The binder covers a patch of a bacterial 4-oxalocrotonate tautomerase domain-containing protein where exposed loops run alongside helices, mixing charged side chains with small and nonpolar ones. Structures and outcomes alike come from computer modelling, not laboratory measurement.

Target: MPILDIEVVTRPGERLADGLAPALADALGEAFGAAPGRLWVRLRELPAERYAENGAGDERFHPVFVTVGEGTPPEGEALASRVARIAECVARITGRPADTVHVVLEPALRGRIAFGGKLST

Starting binder: MESRAERRRRLERRAGEMLEELIRLIANGASEEELERLAEKYPEFAEGGVALAAYYLKRHKEDPEKYSLEYIAEQLVRFANNNLDYLEEYERQ

The predicted pose of the binder on its target:
């Protein structure tokens, strides 16, 4: 079951729409082929003053970070295709340029995540 | 060149039109293909705007005073306006 943590760097005064998290969950669920309730999204705002890049000190960029946890992620070309689809999907739903959407993949979570205190196997 | 006020008026008109079309599509069991064509017709809202509108229309059924059609249109205009501002800033790099 995929669990996605999506963090959007916001411009001053920007608030993400109330419907953005469910819209992301539905679109990403379709992209993953997940049954209803089988893909979870956590959506967080990161104010721009709490985001920085080393070197130039340029705070003009407002990227989106997506951390993806799956029990058994795909491998090889299927994984590369999955990453590209996630970035494209998140870009379309958030309205952010796709090359500002950055995807981080966690190691496989089977045996390493617990649901309601019960370890997955 | 379009002023910010002109852009907002255009987005307000377009949001209302898209909402009317989406309401009709949902009433007739909208297919994914129909929703994709709607997003293509309204590129300023794109897939994200259509998805947000559909979400808000579900909430409208549950709480029509809080999620009025006017409120939903305002959220769509804000979404599109913010996206256009980001794209303008991004392209200036």
């Amino acid at each position: 079951m995929p669990i996605l943590d999506i963090e959007v760097v916001t411009r001053p005064g920007e608030r993400l729409a109330d419907g953005l998290a469910p819209a992301l969950a539905d679109a990403l669920g379709e992209a993953f082929g997940a049954a209803p309730g089988r893909l979870w999204v956590r959506l967080r705002e990161l104010p721009a003053e709490r985001y920085a890049e080393n070197g130039a000190g340029d705070e003009r960029f407002h990227p989106v970070f997506v951390t993806v946890g799956e029990g058994t992620p795909p491998e090889g070309e299927a994984l590369a295709s999955r990453v590209a689809r996630i970035a494209e999907c998140v870009a379309r739903i958030t309205g952010r340029p796709a090359d500002t959407v950055h995807v981080v993949l966690e190691p496989a979570l089977r045996g390493r995540i617990a649901f309601g205190g019960k370890l997955s196997t | 060149m379009e002023s910010r006020a002109e852009r907002r008026r255009r987005l307000e008109r377009r949001a209302g039109e898209m909402l009317e079309e989406l309401i009709r599509l949902i009433a007739n069991g909208a297919s994914e293909e129909e929703l994709e064509r709607l997003a293509e017709k309204y590129p300023e809202f794109a897939e994200g705007g259509v998805a947000l509108a559909a979400y808000y229309l579900k909430r409208h059924k549950e709480d029509p005073e809080k999620y009025s059609l006017e409120y939903i249109a305002e959220q769509l205009v804000r979404f599109a306006n913010n996206n256009l501002d980001y794209l303008e800033e991004y392209e200036r790099q």

The 93-residue binder engages mainly through helices 3 and 4. Helix 3 lies against the target's A17 to P22 stretch and its R92 and I93, while helix 4 reaches target R11, F61, H62 and the T94 to T100 region. All mutations are in the binder. Each mutant is made from, and compared with, the reference: the best design so far.

What does Q75E+D85K do to the starting binder?

Prediction: A gain, and this mutant becomes the reference. Both sites are in helix 4. Q75 has no steady partner, whereas E75 forms a salt bridge with target R15. K85 still rests against target R11 but gives up the aspartate's salt bridge, so the new charge pair at 75 is the likelier benefit.

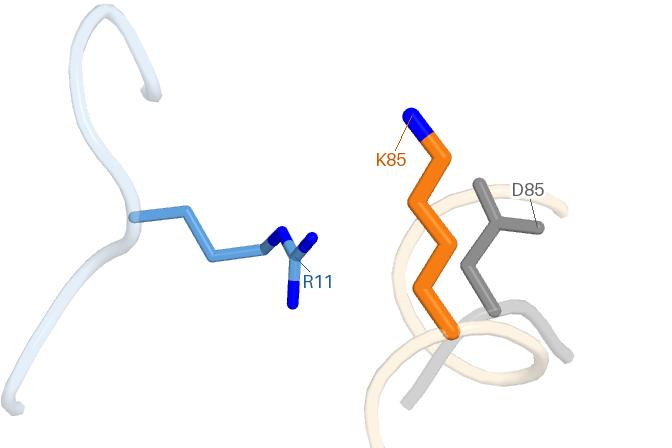
D85K beside target R11, with the old side chain gray, the new one orange and the target blue. These views use one predicted model apiece and draw its polar contacts as dashes; the text counts only contacts that most of the models share.

How does A46G+Y56L+K85D compare?

Prediction: A large gain, and all three mutations are carried forward. D85 restores the salt bridge with target R11. In helix 3, L56 trades tyrosine's hydrogen bond to the backbone of target D18 for packing against that residue, and binder E75 now bonds to that backbone. Loop position 46 has no steady contact either way. The credit cannot be divided among the three.

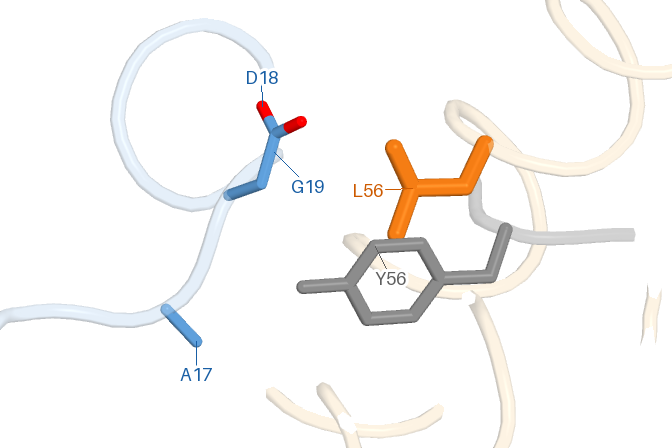
Y56L with target A17, D18 and G19.

What follows from L56K+E89D?

Prediction: A loss. In helix 4, the shorter D89 keeps the salt bridge to target R11. K56 hydrogen bonds to the backbone of target D18, while binder Y71 and E75 lose their bonds to that residue. Lysine may displace more useful partners.

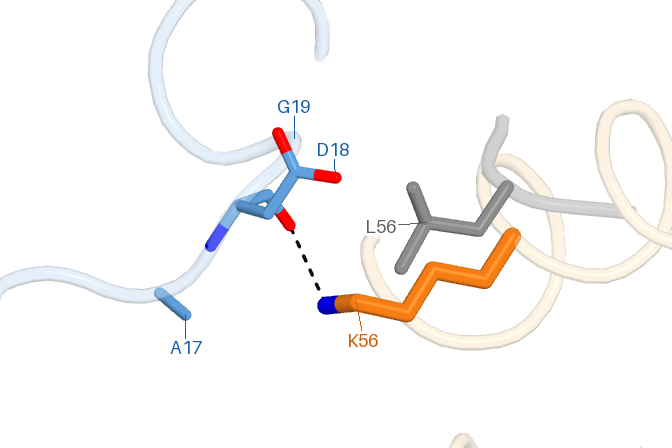
L56K with target A17, D18 and G19.

Does E32G+Y90F help or hurt?

Prediction: It is expected to hurt. G32 removes a helix 2 acid from near target E30, which should ease repulsion, although glycine can destabilize a helix. F90, in helix 4, still packs against target F61, P97 and T100 but lacks the hydroxyl that bonds to D99. Either cost could be responsible.

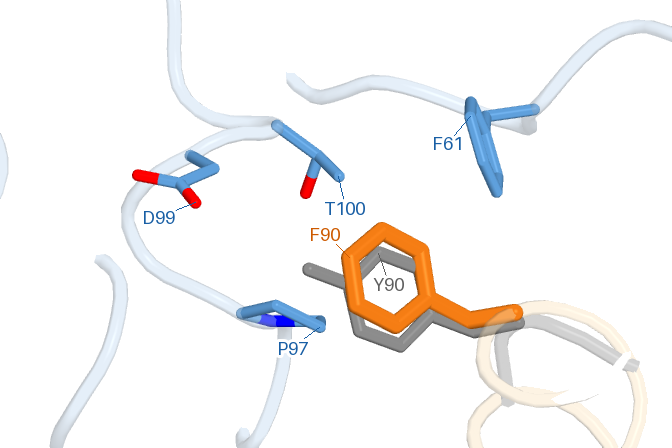
Y90F with target F61, P97, D99 and T100.

What is the effect of E47D+N83R?

Prediction: The pair is predicted to be harmless, with no clear gain, so the reference stays. In helix 3, D47 keeps the salt bridge to target R92 but no longer reaches I93. In helix 4, R83 stays against target G95 without asparagine's hydrogen bond to the T94 backbone. Neither lost contact appears essential.

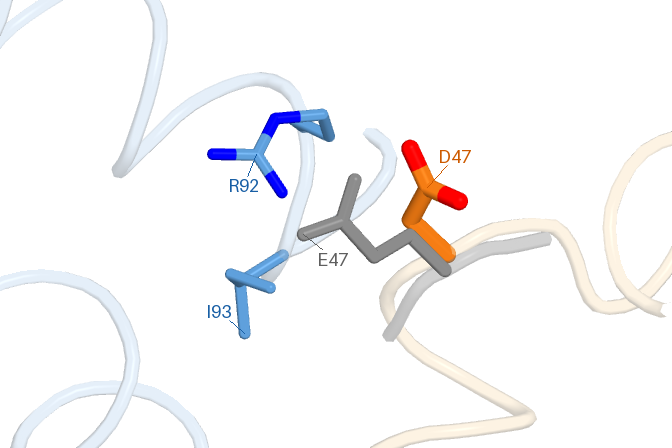
E47D with target R92 and I93.

How does L52A+E75R fare?

Prediction: It is expected to be a much weaker binder. Alanine is too short to reproduce the packing of L52, in helix 3, against target G19. R75 brings a positive charge toward target R15, and glutamate's salt bridge there and its bond to the D18 backbone both disappear. Packing and charge pairing suffer together.

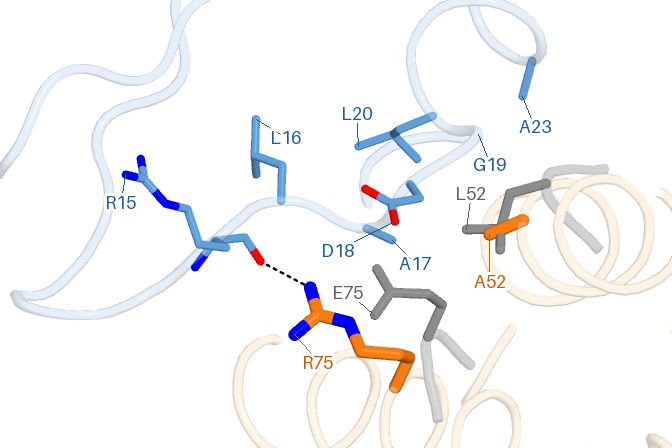
E75R and L52A with target R15 to L20 and A23.

What happens with R4K+L56Y+F79H?

Prediction: A loss. Position 4, in helix 1, has no steady contact before or after. Y56 moves from target D18 to G19. In helix 4, F79 packs against target A17 and T94, whereas the smaller, more polar histidine only grazes this region. Binder E75 also loses its salt bridge to target R15, so several causes are possible.

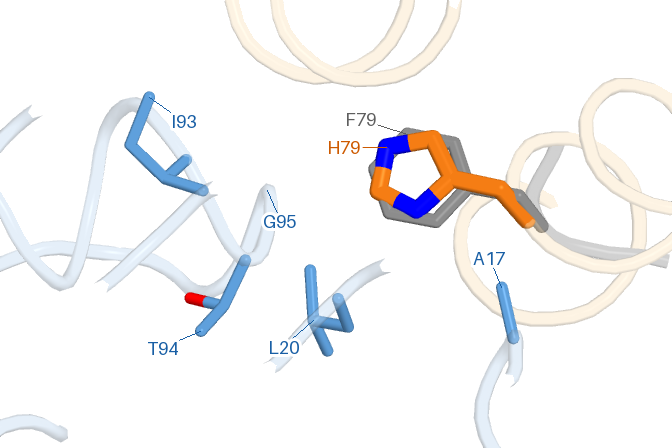
F79H with target A17, L20, I93, T94 and G95.

What does L52H+R78Q do?

Prediction: A large loss, and the model cannot place the binder reliably. In the reference, L52 sits against target G19, and R78, in helix 4, lies along target R15 despite their like charges. A polar ring may fit the close approach to glycine poorly, but there are no dependable new contacts to check.

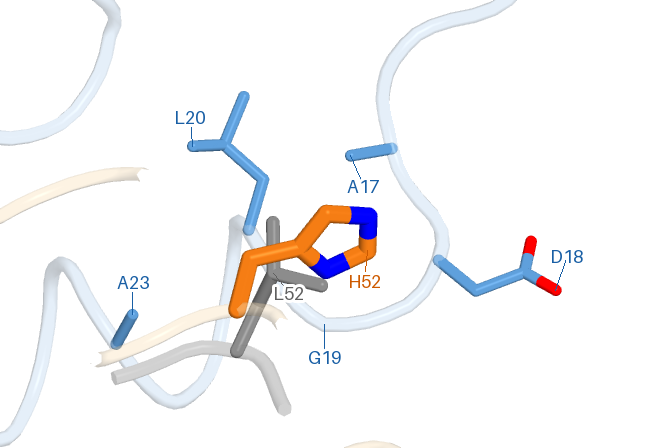
L52H with target A17 to L20 and A23.

Is L56Y+H60R+E75Q stronger or weaker than the reference?

Prediction: It is expected to be much weaker. Q75 loses the salt bridge to target R15 and the contacts with D18, while Y56 takes up the hydrogen bond to the D18 backbone. Position 60, in helix 3, has no steady partner either way. Glutamine is about the size of glutamate, which suggests that the charge matters.

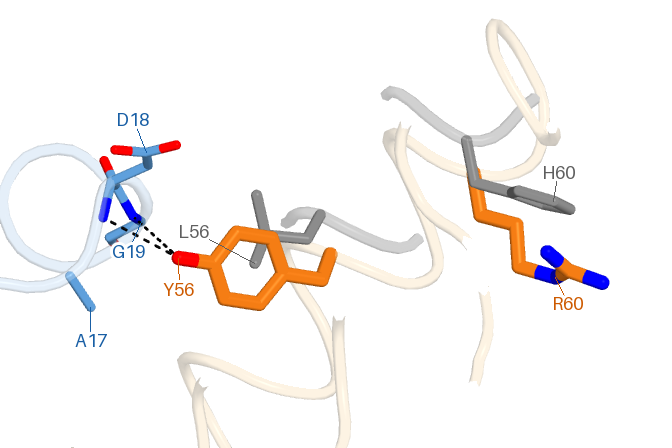
L56Y and H60R with target A17, D18 and G19.

What comes of G48Q+Y55W?

Prediction: The pair is predicted to be very harmful, leaving no reliable bound arrangement. In the reference's helix 3, G48 just brushes target R92 and I93, and Y55 lies against G19 and P22. Both mutations add bulk, so crowding is a plausible but unconfirmed cause.

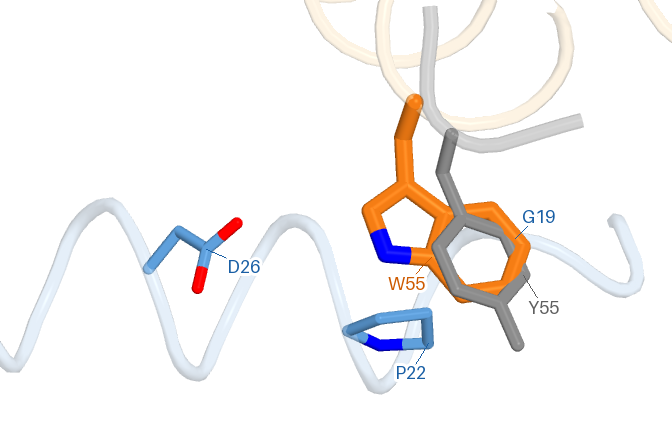
Y55W with target G19, P22 and D26.

How does N83R+E89D perform?

Prediction: Essentially no change, and the reference stays. R83 again keeps contact with target G95 while losing the T94 backbone bond, and D89 retains the salt bridge to target R11. This tolerance of E89D points to lysine as the likelier problem in L56K+E89D.

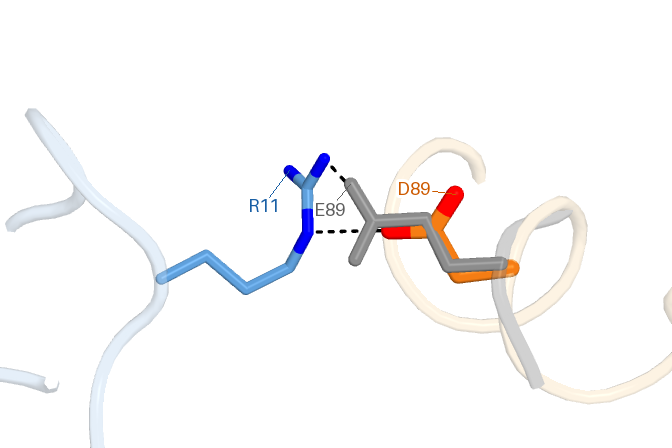
E89D with target R11.

What is expected of L56K+E75W?

Prediction: A large loss. Tryptophan rests against target A17 but replaces neither glutamate's salt bridge to R15 nor its bond to the D18 backbone. K56 takes that backbone bond, and binder Y71 again lets go of target D18. A big aromatic surface seems a poor substitute for an acid here.

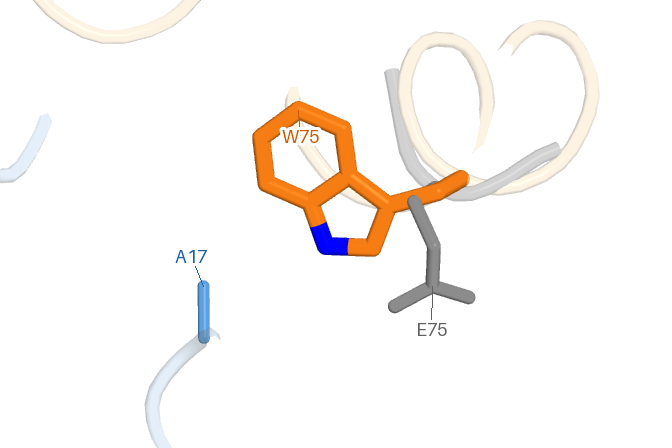
E75W with target A17, the old binder laid onto the new pose.

Where does F79L+E89A leave the design?

Prediction: It is expected to hurt badly. L79 only skims target A17 and T94, where the phenyl ring packs, and A89 has neither the length nor the charge to pair with target R11. Binder Y86 also loses its packing against that arginine. Either mutation, or both, could explain the drop.

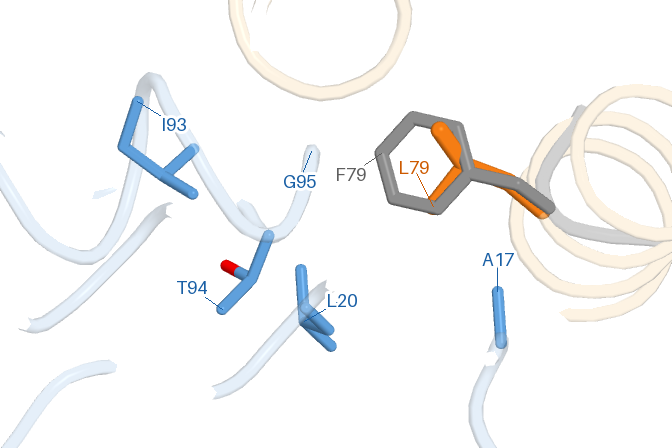
F79L with target A17, L20, I93, T94 and G95.

What about F79I+N83Q?

Prediction: A large loss. I79 touches target A17 but not T94, and Q83 keeps G95 but drops the T94 backbone bond. Binder L56 and E75 also come away from target D18. Since R83 loses the same bond harmlessly, suspicion falls on isoleucine, which cannot span the site as a flat ring does.

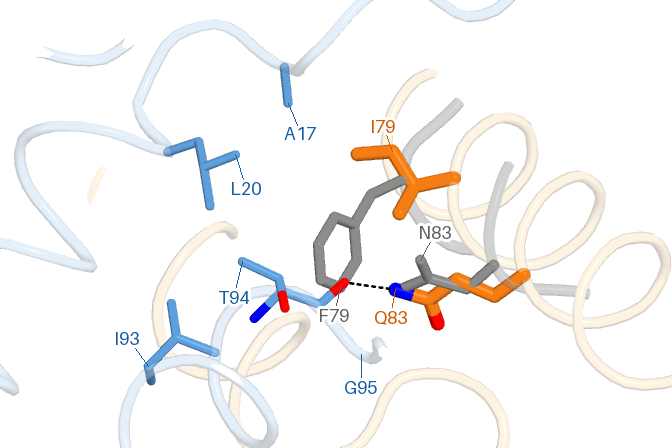
F79I and N83Q with target A17, L20, I93, T94 and G95.

How does E75D+D85Y change things?

Prediction: A much weaker binder is expected, and it sits differently on the target. The shorter D75 bonds to the backbone of target D18 and G19, but misses R15 and lies near D18's negative charge. Y85 makes only slight contact with target R11, without a salt bridge. An acid at 75 may need glutamate's reach.

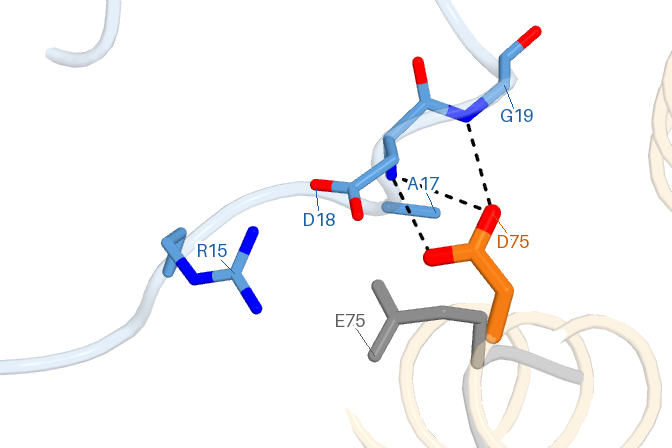
E75D with target R15, A17, D18 and G19.

What does E47P+R78K bring?

Prediction: A large loss, with no trustworthy placement of the binder. Proline cannot supply E47's salt bridge to target R92 and may distort helix 3. Lysine keeps a positive charge at the position facing target R15. Proline is the likelier culprit, though the pair does not isolate it.

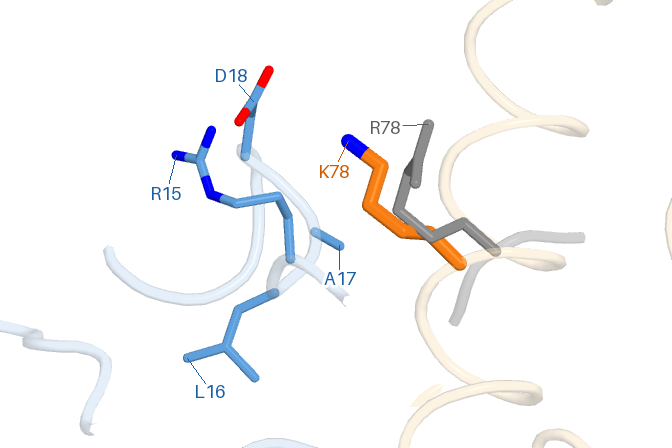
R78K with target R15, L16, A17 and D18.

Is E47M+L56V helpful or harmful?

Prediction: It is predicted to be very harmful. M47 packs against target R92 but loses the salt bridge and the I93 contact. V56 still touches target D18, which gains a salt bridge to binder R59. These modest changes do not readily explain so large a drop, though valine does suit helices less well than leucine.

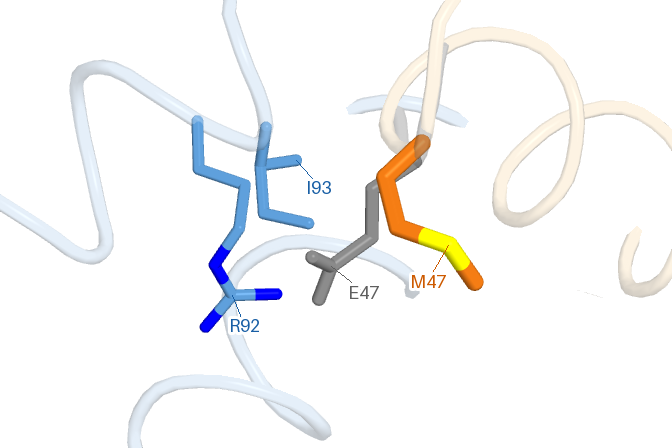
E47M with target R92 and I93.

What results from E47N+R78M?

Prediction: A gain, and this mutant becomes the reference. N47 packs against target R92 without a salt bridge, so that charge pair appears dispensable. M78 lies against target R15 and A17, keeping a long side chain there while removing the like charge, a plausible source of the improvement. Binder N82 and Y86 also gain hydrogen bonds to target R11, although they lose other contacts.

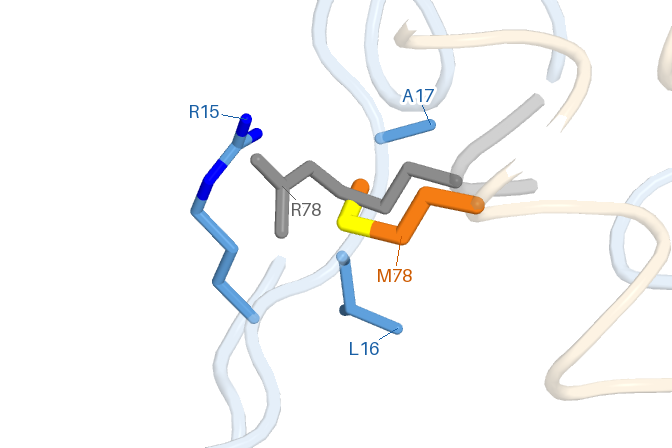
R78M with target R15, L16 and A17.

The best design overall is this last mutant, which differs from the start by A46G+E47N+Y56L+Q75E+R78M. It is expected to be a much stronger binder than the starting design, and its interface is modelled with confidence.

Final binder: MESRAERRRRLERRAGEMLEELIRLIANGASEEELERLAEKYPEFGNGGVALAAYLLKRHKEDPEKYSLEYIAEELVMFANNNLDYLEEYERQ

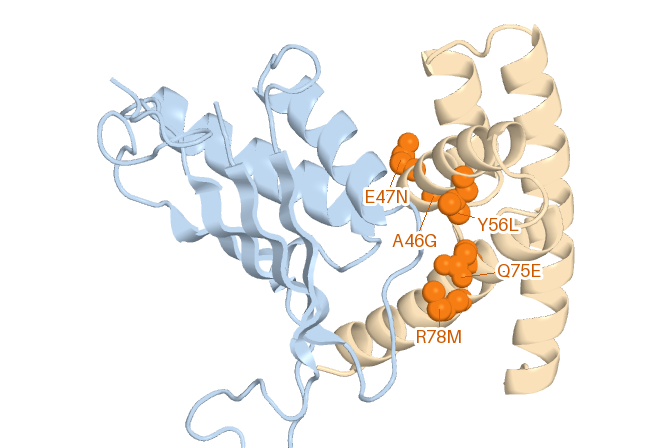
The final complex, target pale blue and binder pale orange, with side chains that differ from the start as orange spheres.

The predictions favor a binder that meets the target's loop arginines with acids and covers the neighboring small residues with nonpolar side chains. Because mutations come in groups, each preference is an inference. In helix 4, the best supported are glutamate at 75, reaching target R15 and the D18 backbone, and phenylalanine at 79, spanning A17 and T94. Acids at 85 and 89 suit the surroundings of target R11, methionine at 78 suits R15 and A17, and tyrosines at 71, 86 and 90 combine packing with hydrogen bonds to target D18, E14 and D99, respectively.

In helix 3, the predictions favor leucines at 52 and 56 and tyrosine at 55, covering target D18, G19 and P22. Position 47 accepts glutamate, aspartate or asparagine beside target R92, and helix 4 position 83 accepts asparagine or arginine. They argue against replacing E75 or F79, shrinking L52 or making it polar, putting lysine or tyrosine at 56, adding bulk at 48 and 55 together, and placing proline or methionine at 47.